The starting design was a 125-residue nanobody modelled against the transcriptional repressor TraM of Agrobacterium fabrum, where it sat on a mostly helical surface.

Target sequence: MESEDATLTKKVELRPLVGLTRGLHPADLEKLTIDAIRAHRRLVEKADELFQALPESYKSGKEVGGPQHLCYIEASIEMHAQMSAVSTLISILGYIPNATVN

Starting nanobody: QVQLQESGGGLVQAGGSLRLSCAASGRTFILIGYGWYRQAPGKEREFVATIFANGDTNYADSVKGRFTISRDNAKNTVYLQMNSLKPEDTAVYYCAASRDIVTVFSRRAEEYDYWGQGTQVTVSS

Predicted starting complex, target first:
């Protein structure tokens, strides 16, 4: 990779993944990345289902709290954390792998 | 389930600036990324910029340094600040959004789930 502006590769939230994956065979790194993409897709579906199950007053923000709302918030947190992992792995891999399944 | 509405287009002289807005409504939680695309007459729709839900951005080489994509989560709105406009920037600008992270990374217009109606930007010489 040519030297470029660091802003193209700044994925600081999950920098330990760079060290963790150092030296992996490209096929292994690709597998990790595909698995991460698939996991993210499942987390989006889970968070969406939990959001849609909320009463309208919670969707609009008029009410907050309680077990159902927290369950949705937890799923949303997992989904966004996984997005950062996928983003970092794609940067390390250097191309978008074929992830055709959920 | 998701509606996107662009605004802010118009006529501007070369060297000028415009800010486009894309307001998202409906089931916006599932959107993990937005893109701006443009289509000049007789040409294919081309990638301009993307922004992910986590704030990461990407730009086409032709606009890098001149255009800035940003978002305001409280308003469910994405912006495209366009500076140093050139006649070749003349096009209909479209906002797009996706619930799939691969779509946003790929930059391929045909893979996006949701599109706005477009806003015309005309840059006179």

Residues are numbered sequentially along each chain, not by an antibody scheme. In the binder's CDR1, R27 formed a salt bridge with target D48, which binder F29 and I30 also touched. Binder I32, along with A53 and N54 of CDR2, gathered around target M83. In CDR3, D100 paired with target R41, while binder I101, V102 and F105 covered a largely hydrophobic stretch including target I37, V86, I90 and I96. All structures and outcomes here were computed, and none was measured experimentally.

Each mutant was made from the reference, meaning the best design up to that point, and compared with it.

## Mutant 1: A53V

The binder bearing A53V was predicted to engage the target more tightly than the starting design. In CDR2, alanine had rested against target M83, whereas valine lightly brushed both H80 and M83. The larger side chain may have filled this edge of the interface better, though such light contacts explain little. This mutant became the reference.

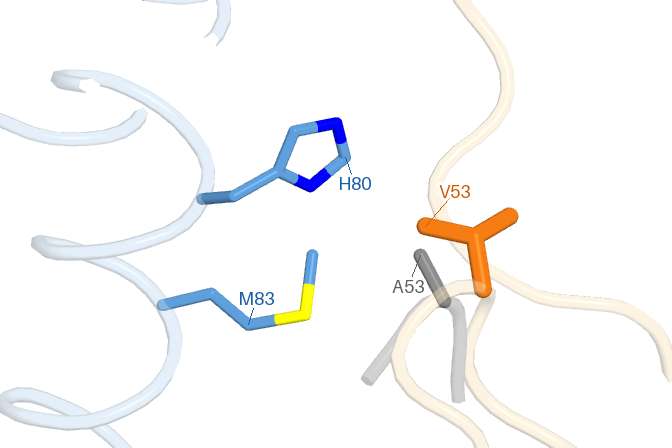
A53V beside target H80 and M83, with the old side chain gray, the new one orange and target residues blue. The close-ups each come from a single predicted structure, whose polar contacts are dashed; the discussion ignores those that don't recur across predictions.

## Mutant 2: V53A and F105I

Given V53A and F105I, the binder was expected to bind about as well as the reference. The restored alanine settled back on target M83. In CDR3, isoleucine kept the phenylalanine's contacts with target I90 and I96 but not S87. Since V53A undid an earlier gain, F105I may have offset it. The reference was unchanged.

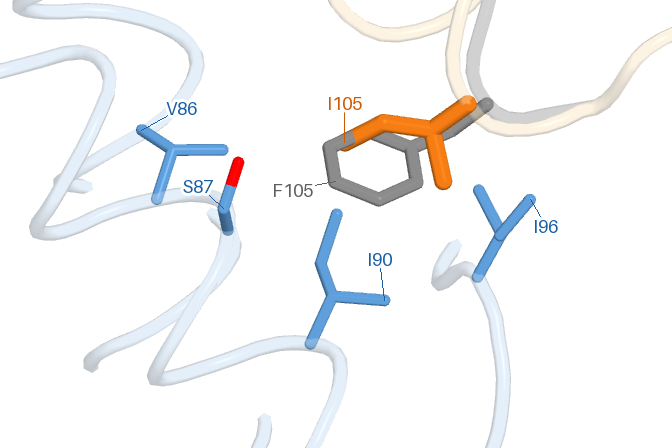
F105I with target V86, S87, I90 and I96.

## Mutant 3: N54V

For N54V, the predicted consequence for complex formation was a large loss. Both side chains lay against target M83, but the surroundings rearranged: among other changes, binder F52 left M83 and binder I101 left target H40. Asparagine can adopt turn conformations that branched valine resists, so the swap may have disturbed the shape of CDR2. It was discarded.

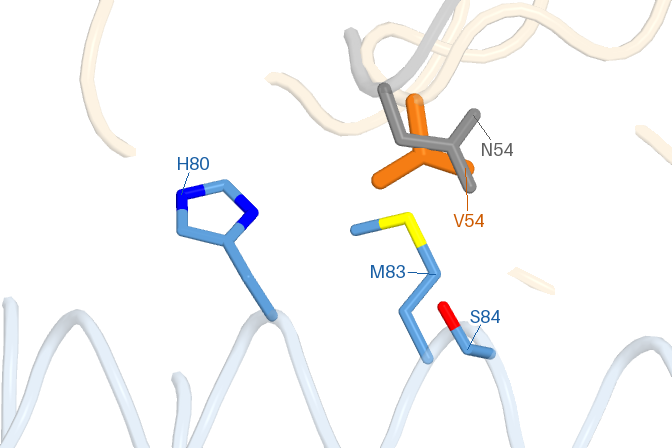
N54V with target H80, M83 and S84.

## Mutant 4: F29N

With F29N, the binder was modelled as gripping the target more tightly than the reference did. The CDR1 phenylalanine had leaned on target D48 and F51. Asparagine stayed against F51 and added a hydrogen bond to D48, whose carboxylate probably suited a polar amide better than a nonpolar ring. The new reference carried A53V and F29N.

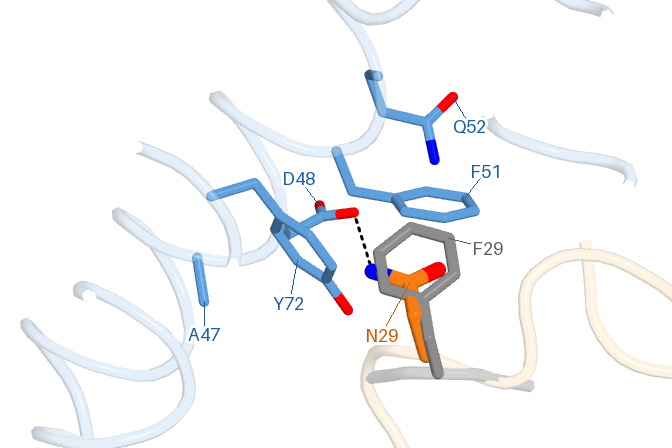
F29N with target A47, D48, F51, Q52 and Y72.

## Mutant 5: N29T and I101S

Once given N29T and I101S, the binder was expected to bind far worse. Threonine preserved both the hydrogen bond to target D48 and the contact with F51. In CDR3, however, isoleucine had spanned target H40, M83 and V86, and the small, polar serine reached only M83. Lost hydrophobic packing was the likelier cause, although neither swap was tested alone. Both were dropped.

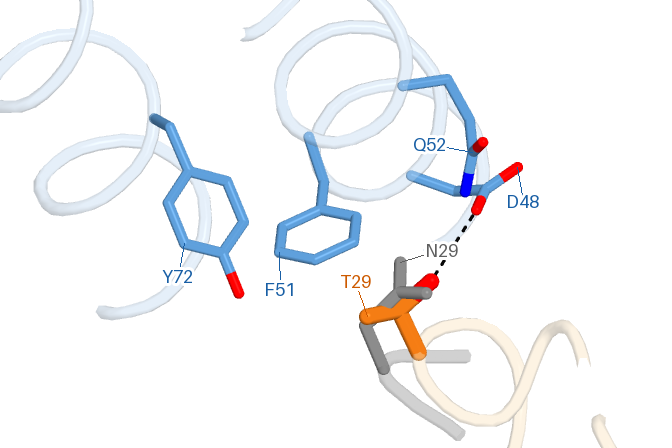
N29T with target D48, F51, Q52 and Y72.

## Mutant 6: S106G

S106G made essentially no difference to predicted complex formation. Serine in this CDR3 position only grazed target I96, and glycine did the same, which suggested that the hydroxyl contributed little. The reference kept its serine.

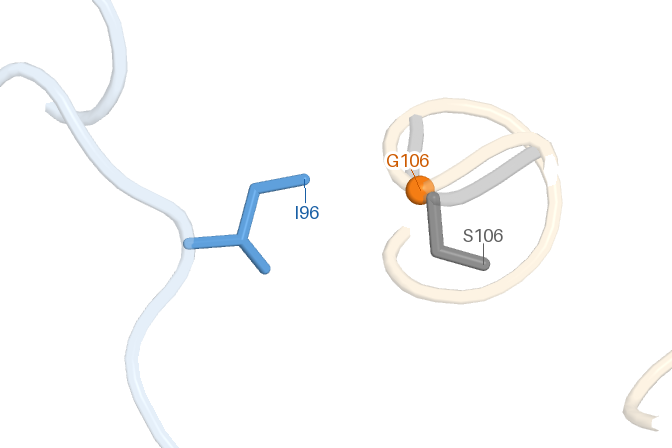
S106G with target I96.

## Mutant 7: F105R

The binder bearing F105R was predicted to hold the target about as tightly as the reference. Phenylalanine had covered target S87 and I90, while arginine lay along I90 and I96. Its long aliphatic stem could plausibly stand in for the ring on these hydrophobic residues. The swap was not carried forward.

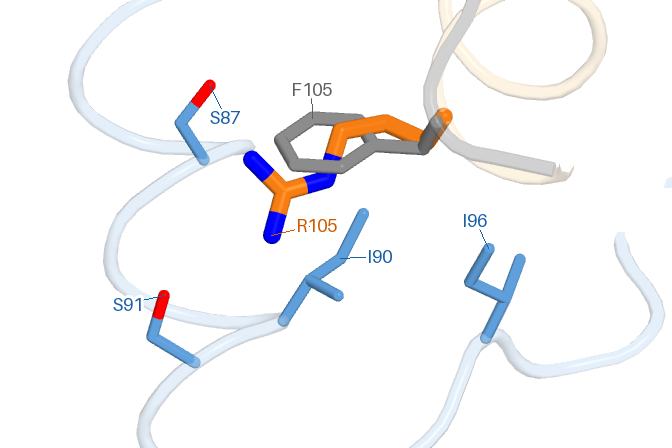
F105R with target S87, I90, S91 and I96.

## Mutant 8: F105I and R107G

With F105I and R107G together, the binder was expected to bind slightly better. Isoleucine traded the ring's contact with polar target S87 for one with I96 and kept I90, a reasonable match of aliphatic side chains. Binder position 107, also in CDR3, had no lasting contact with the target before or after, so any effect there was probably indirect. Neither swap could be credited alone, and both joined the reference.

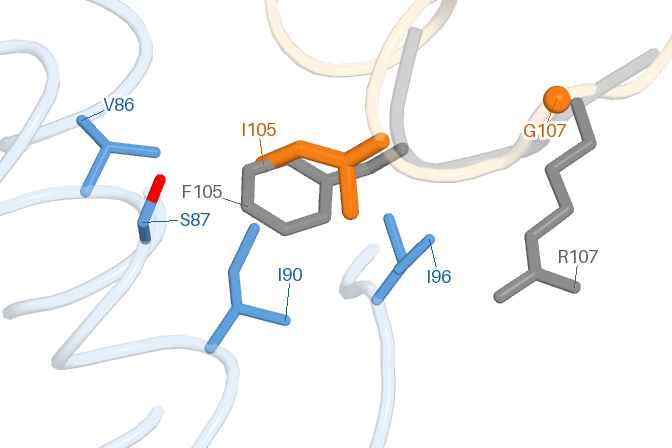
F105I and R107G with target V86, S87, I90 and I96.

## Mutant 9: I105F

The reversal I105F left predicted complex formation about the same. Phenylalanine returned to target S87 and I90 and gave up I96, while binder I32 and V53 lost contacts and the backbone of binder T57 gained a hydrogen bond to target K11. With binder G107 present, the choice at 105 mattered little, which cautioned against crediting the previous gain to isoleucine alone. The reference retained I105.

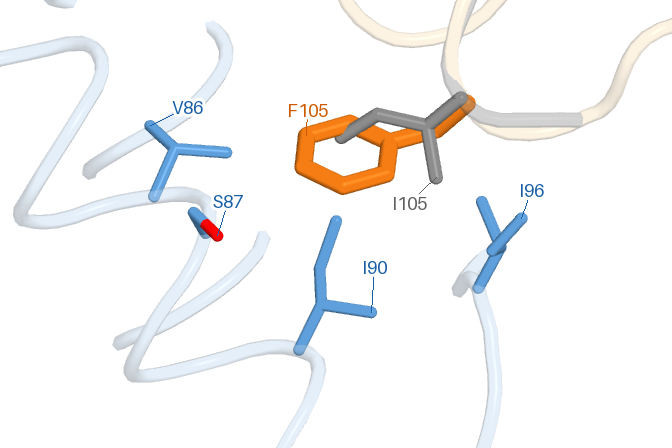
I105F with target V86, S87, I90 and I96.

## Mutant 10: F52W

The F52W binder was computed to engage the target about as tightly as the reference. The larger CDR2 ring kept phenylalanine's contact with target M83 and extended to S87, but binder I32 came away from target H40. These changes may have cancelled out, and F52 stayed.

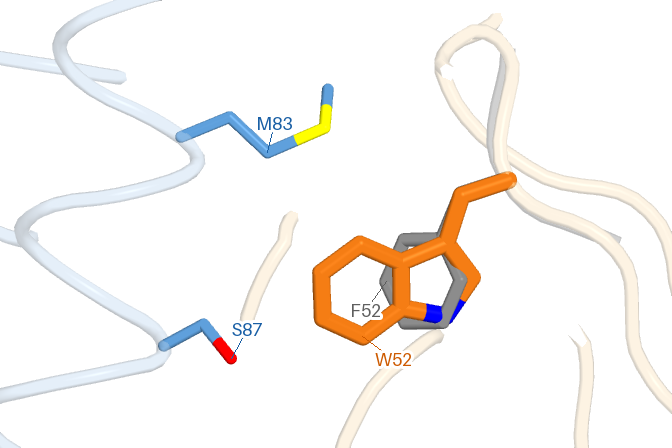
F52W with target M83 and S87.

## Mutant 11: N29P and I30R

Given N29P and I30R, the binder was predicted to bind far worse. In the current reference, binder N29 touched target F51 and directed its hydrogen bond to Y72. Proline lost both and only skimmed D48 and Q52. Arginine kept isoleucine's contact with target D48, reached A47 and hydrogen-bonded to Y72 and H80. Meanwhile, binder R27 moved its salt bridge from target D48 to E56, close to the like-charged K59. The new bonds apparently could not make up for a rearranged CDR1, and neither swap was kept.

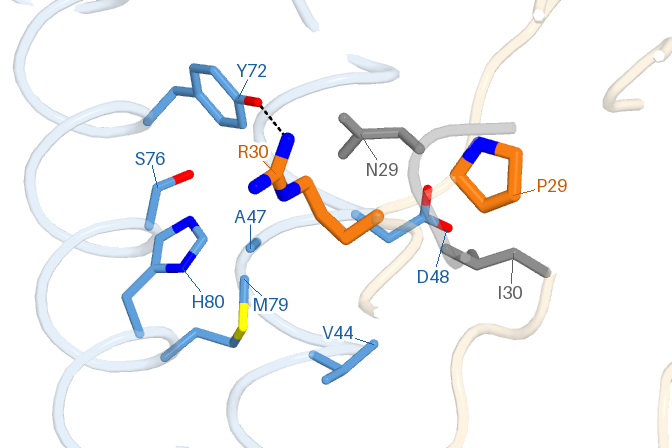
I30R and N29P with target V44, A47, D48, Y72, S76, M79 and H80.

## Mutant 12: N29F and I32P

The computed consequence of N29F with I32P was a large loss in binding. Phenylalanine lay against target D48 and F51 without asparagine's hydrogen bond to Y72. Binder I32 had nestled against target H40 and M83, whereas proline scarcely reached V44 and M83. The whole binder shifted, and its I101 lost target V86. Undoing the favorable F29N probably cost something, and proline's rigid backbone may have added to the damage. The reference stood.

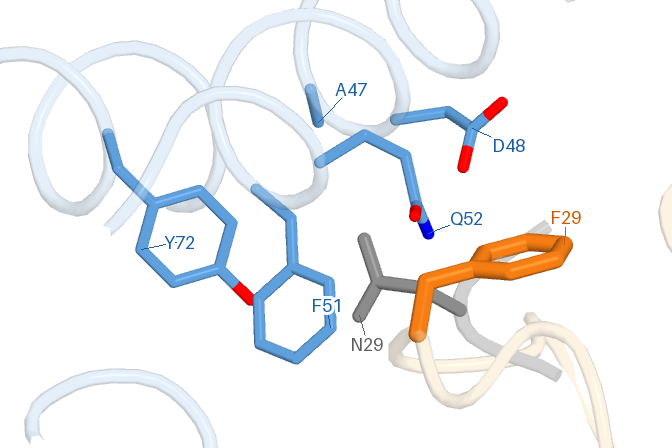
N29F with target A47, D48, F51, Q52 and Y72.

## Mutant 13: V102F

The binder bearing V102F was predicted to engage the target less tightly than the reference. The CDR3 valine had touched target I37, and phenylalanine added I96 and A99, while binder V53 lost target H80. The added contacts did not explain the decline, though the bulky ring may have altered how the binder was seated. Valine was retained.

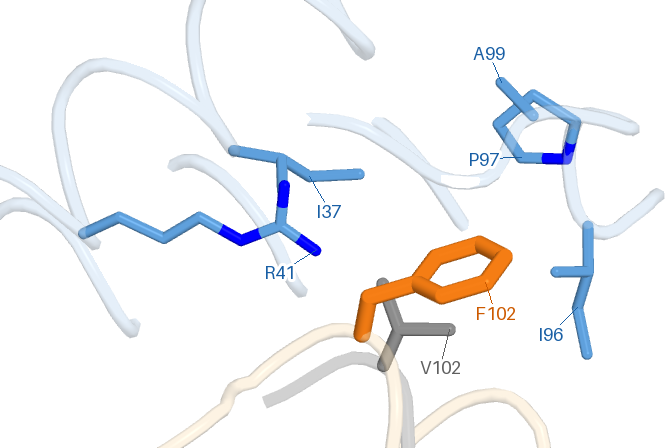
V102F with target I37, R41, I96, P97 and A99.

## Mutant 14: I30V and D100Y

After I30V and D100Y, the binder was expected to bind far worse. Valine kept isoleucine's contact with target D48 and added V44. Tyrosine lay against target R41 but, being uncharged, could not replace the aspartate's salt bridge. Binder I32, F52 and V53 also lost contacts. The missing charge pair was the more plausible cause, though it was not isolated. Both swaps were set aside.

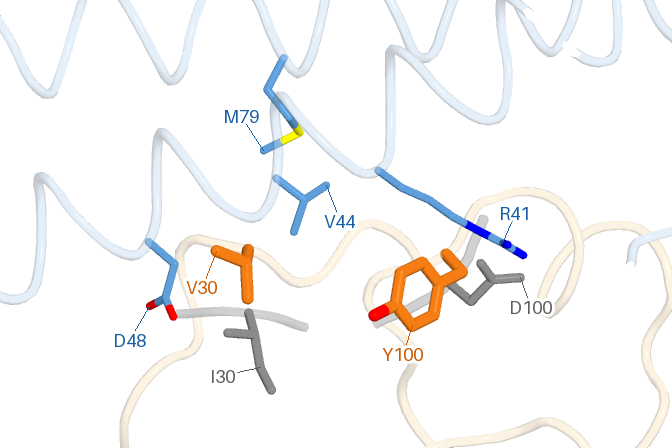
I30V and D100Y with target R41, V44, D48 and M79.

## Mutant 15: N54L and R99D

For N54L with R99D, the predicted effect on complex formation was a loss. Leucine kept asparagine's contact with target M83 and added H80. In CDR3, arginine had brushed target V44 and E45, while aspartate brushed only V44. Binder R27 lost its salt bridge to target D48, and binder F52 again left M83. Either replacing the CDR2 asparagine or bringing negative charge toward an acidic patch could have been responsible. Neither swap was kept.

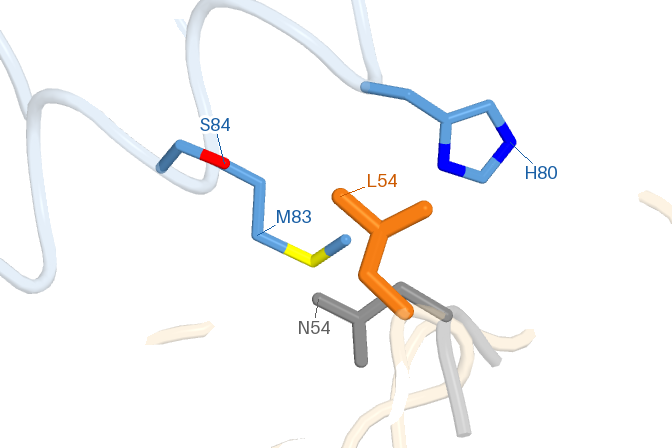
N54L with target H80, M83 and S84.

## The final design

The best design was mutant 8, carrying F29N, A53V, F105I and R107G. It was predicted to bind far better than the starting design, with moderate confidence in the modelled interface.

Final sequence: QVQLQESGGGLVQAGGSLRLSCAASGRTNILIGYGWYRQAPGKEREFVATIFVNGDTNYADSVKGRFTISRDNAKNTVYLQMNSLKPEDTAVYYCAASRDIVTVISGRAEEYDYWGQGTQVTVSS

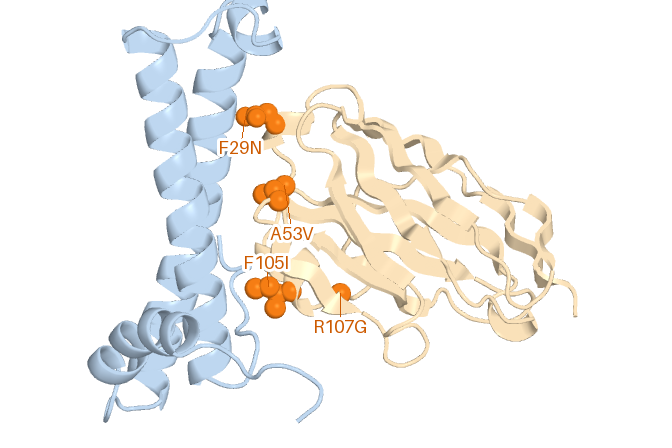
The whole final complex, with the target pale blue, the binder pale orange and the side chains that differ from the start as orange spheres.

## What TraM wants from a binder

The predictions favored a hydrophobic center around target M83, supplied by binder I32, F52, V53 and I101, with valine preferred to alanine at 53. Polar partners flanked it: binder R27 for target D48, binder D100 for target R41, and an asparagine at binder 29 able to hydrogen-bond to target D48 or Y72. They also favored keeping asparagine at binder 54 and a compact valine at 102. Binder position 105 was permissive, accepting phenylalanine, isoleucine or arginine against target I90, while 52 tolerated tryptophan and 106 glycine.

The predictions argued against valine at binder 54 and phenylalanine at 102. Less certainly, because these swaps came in pairs, they disfavored proline at 29 or 32, a small polar residue at 101, loss of the negative charge at 100, and leucine at 54 combined with aspartate at 99. Larger side chains that reached more of the target were no guarantee of better predicted binding.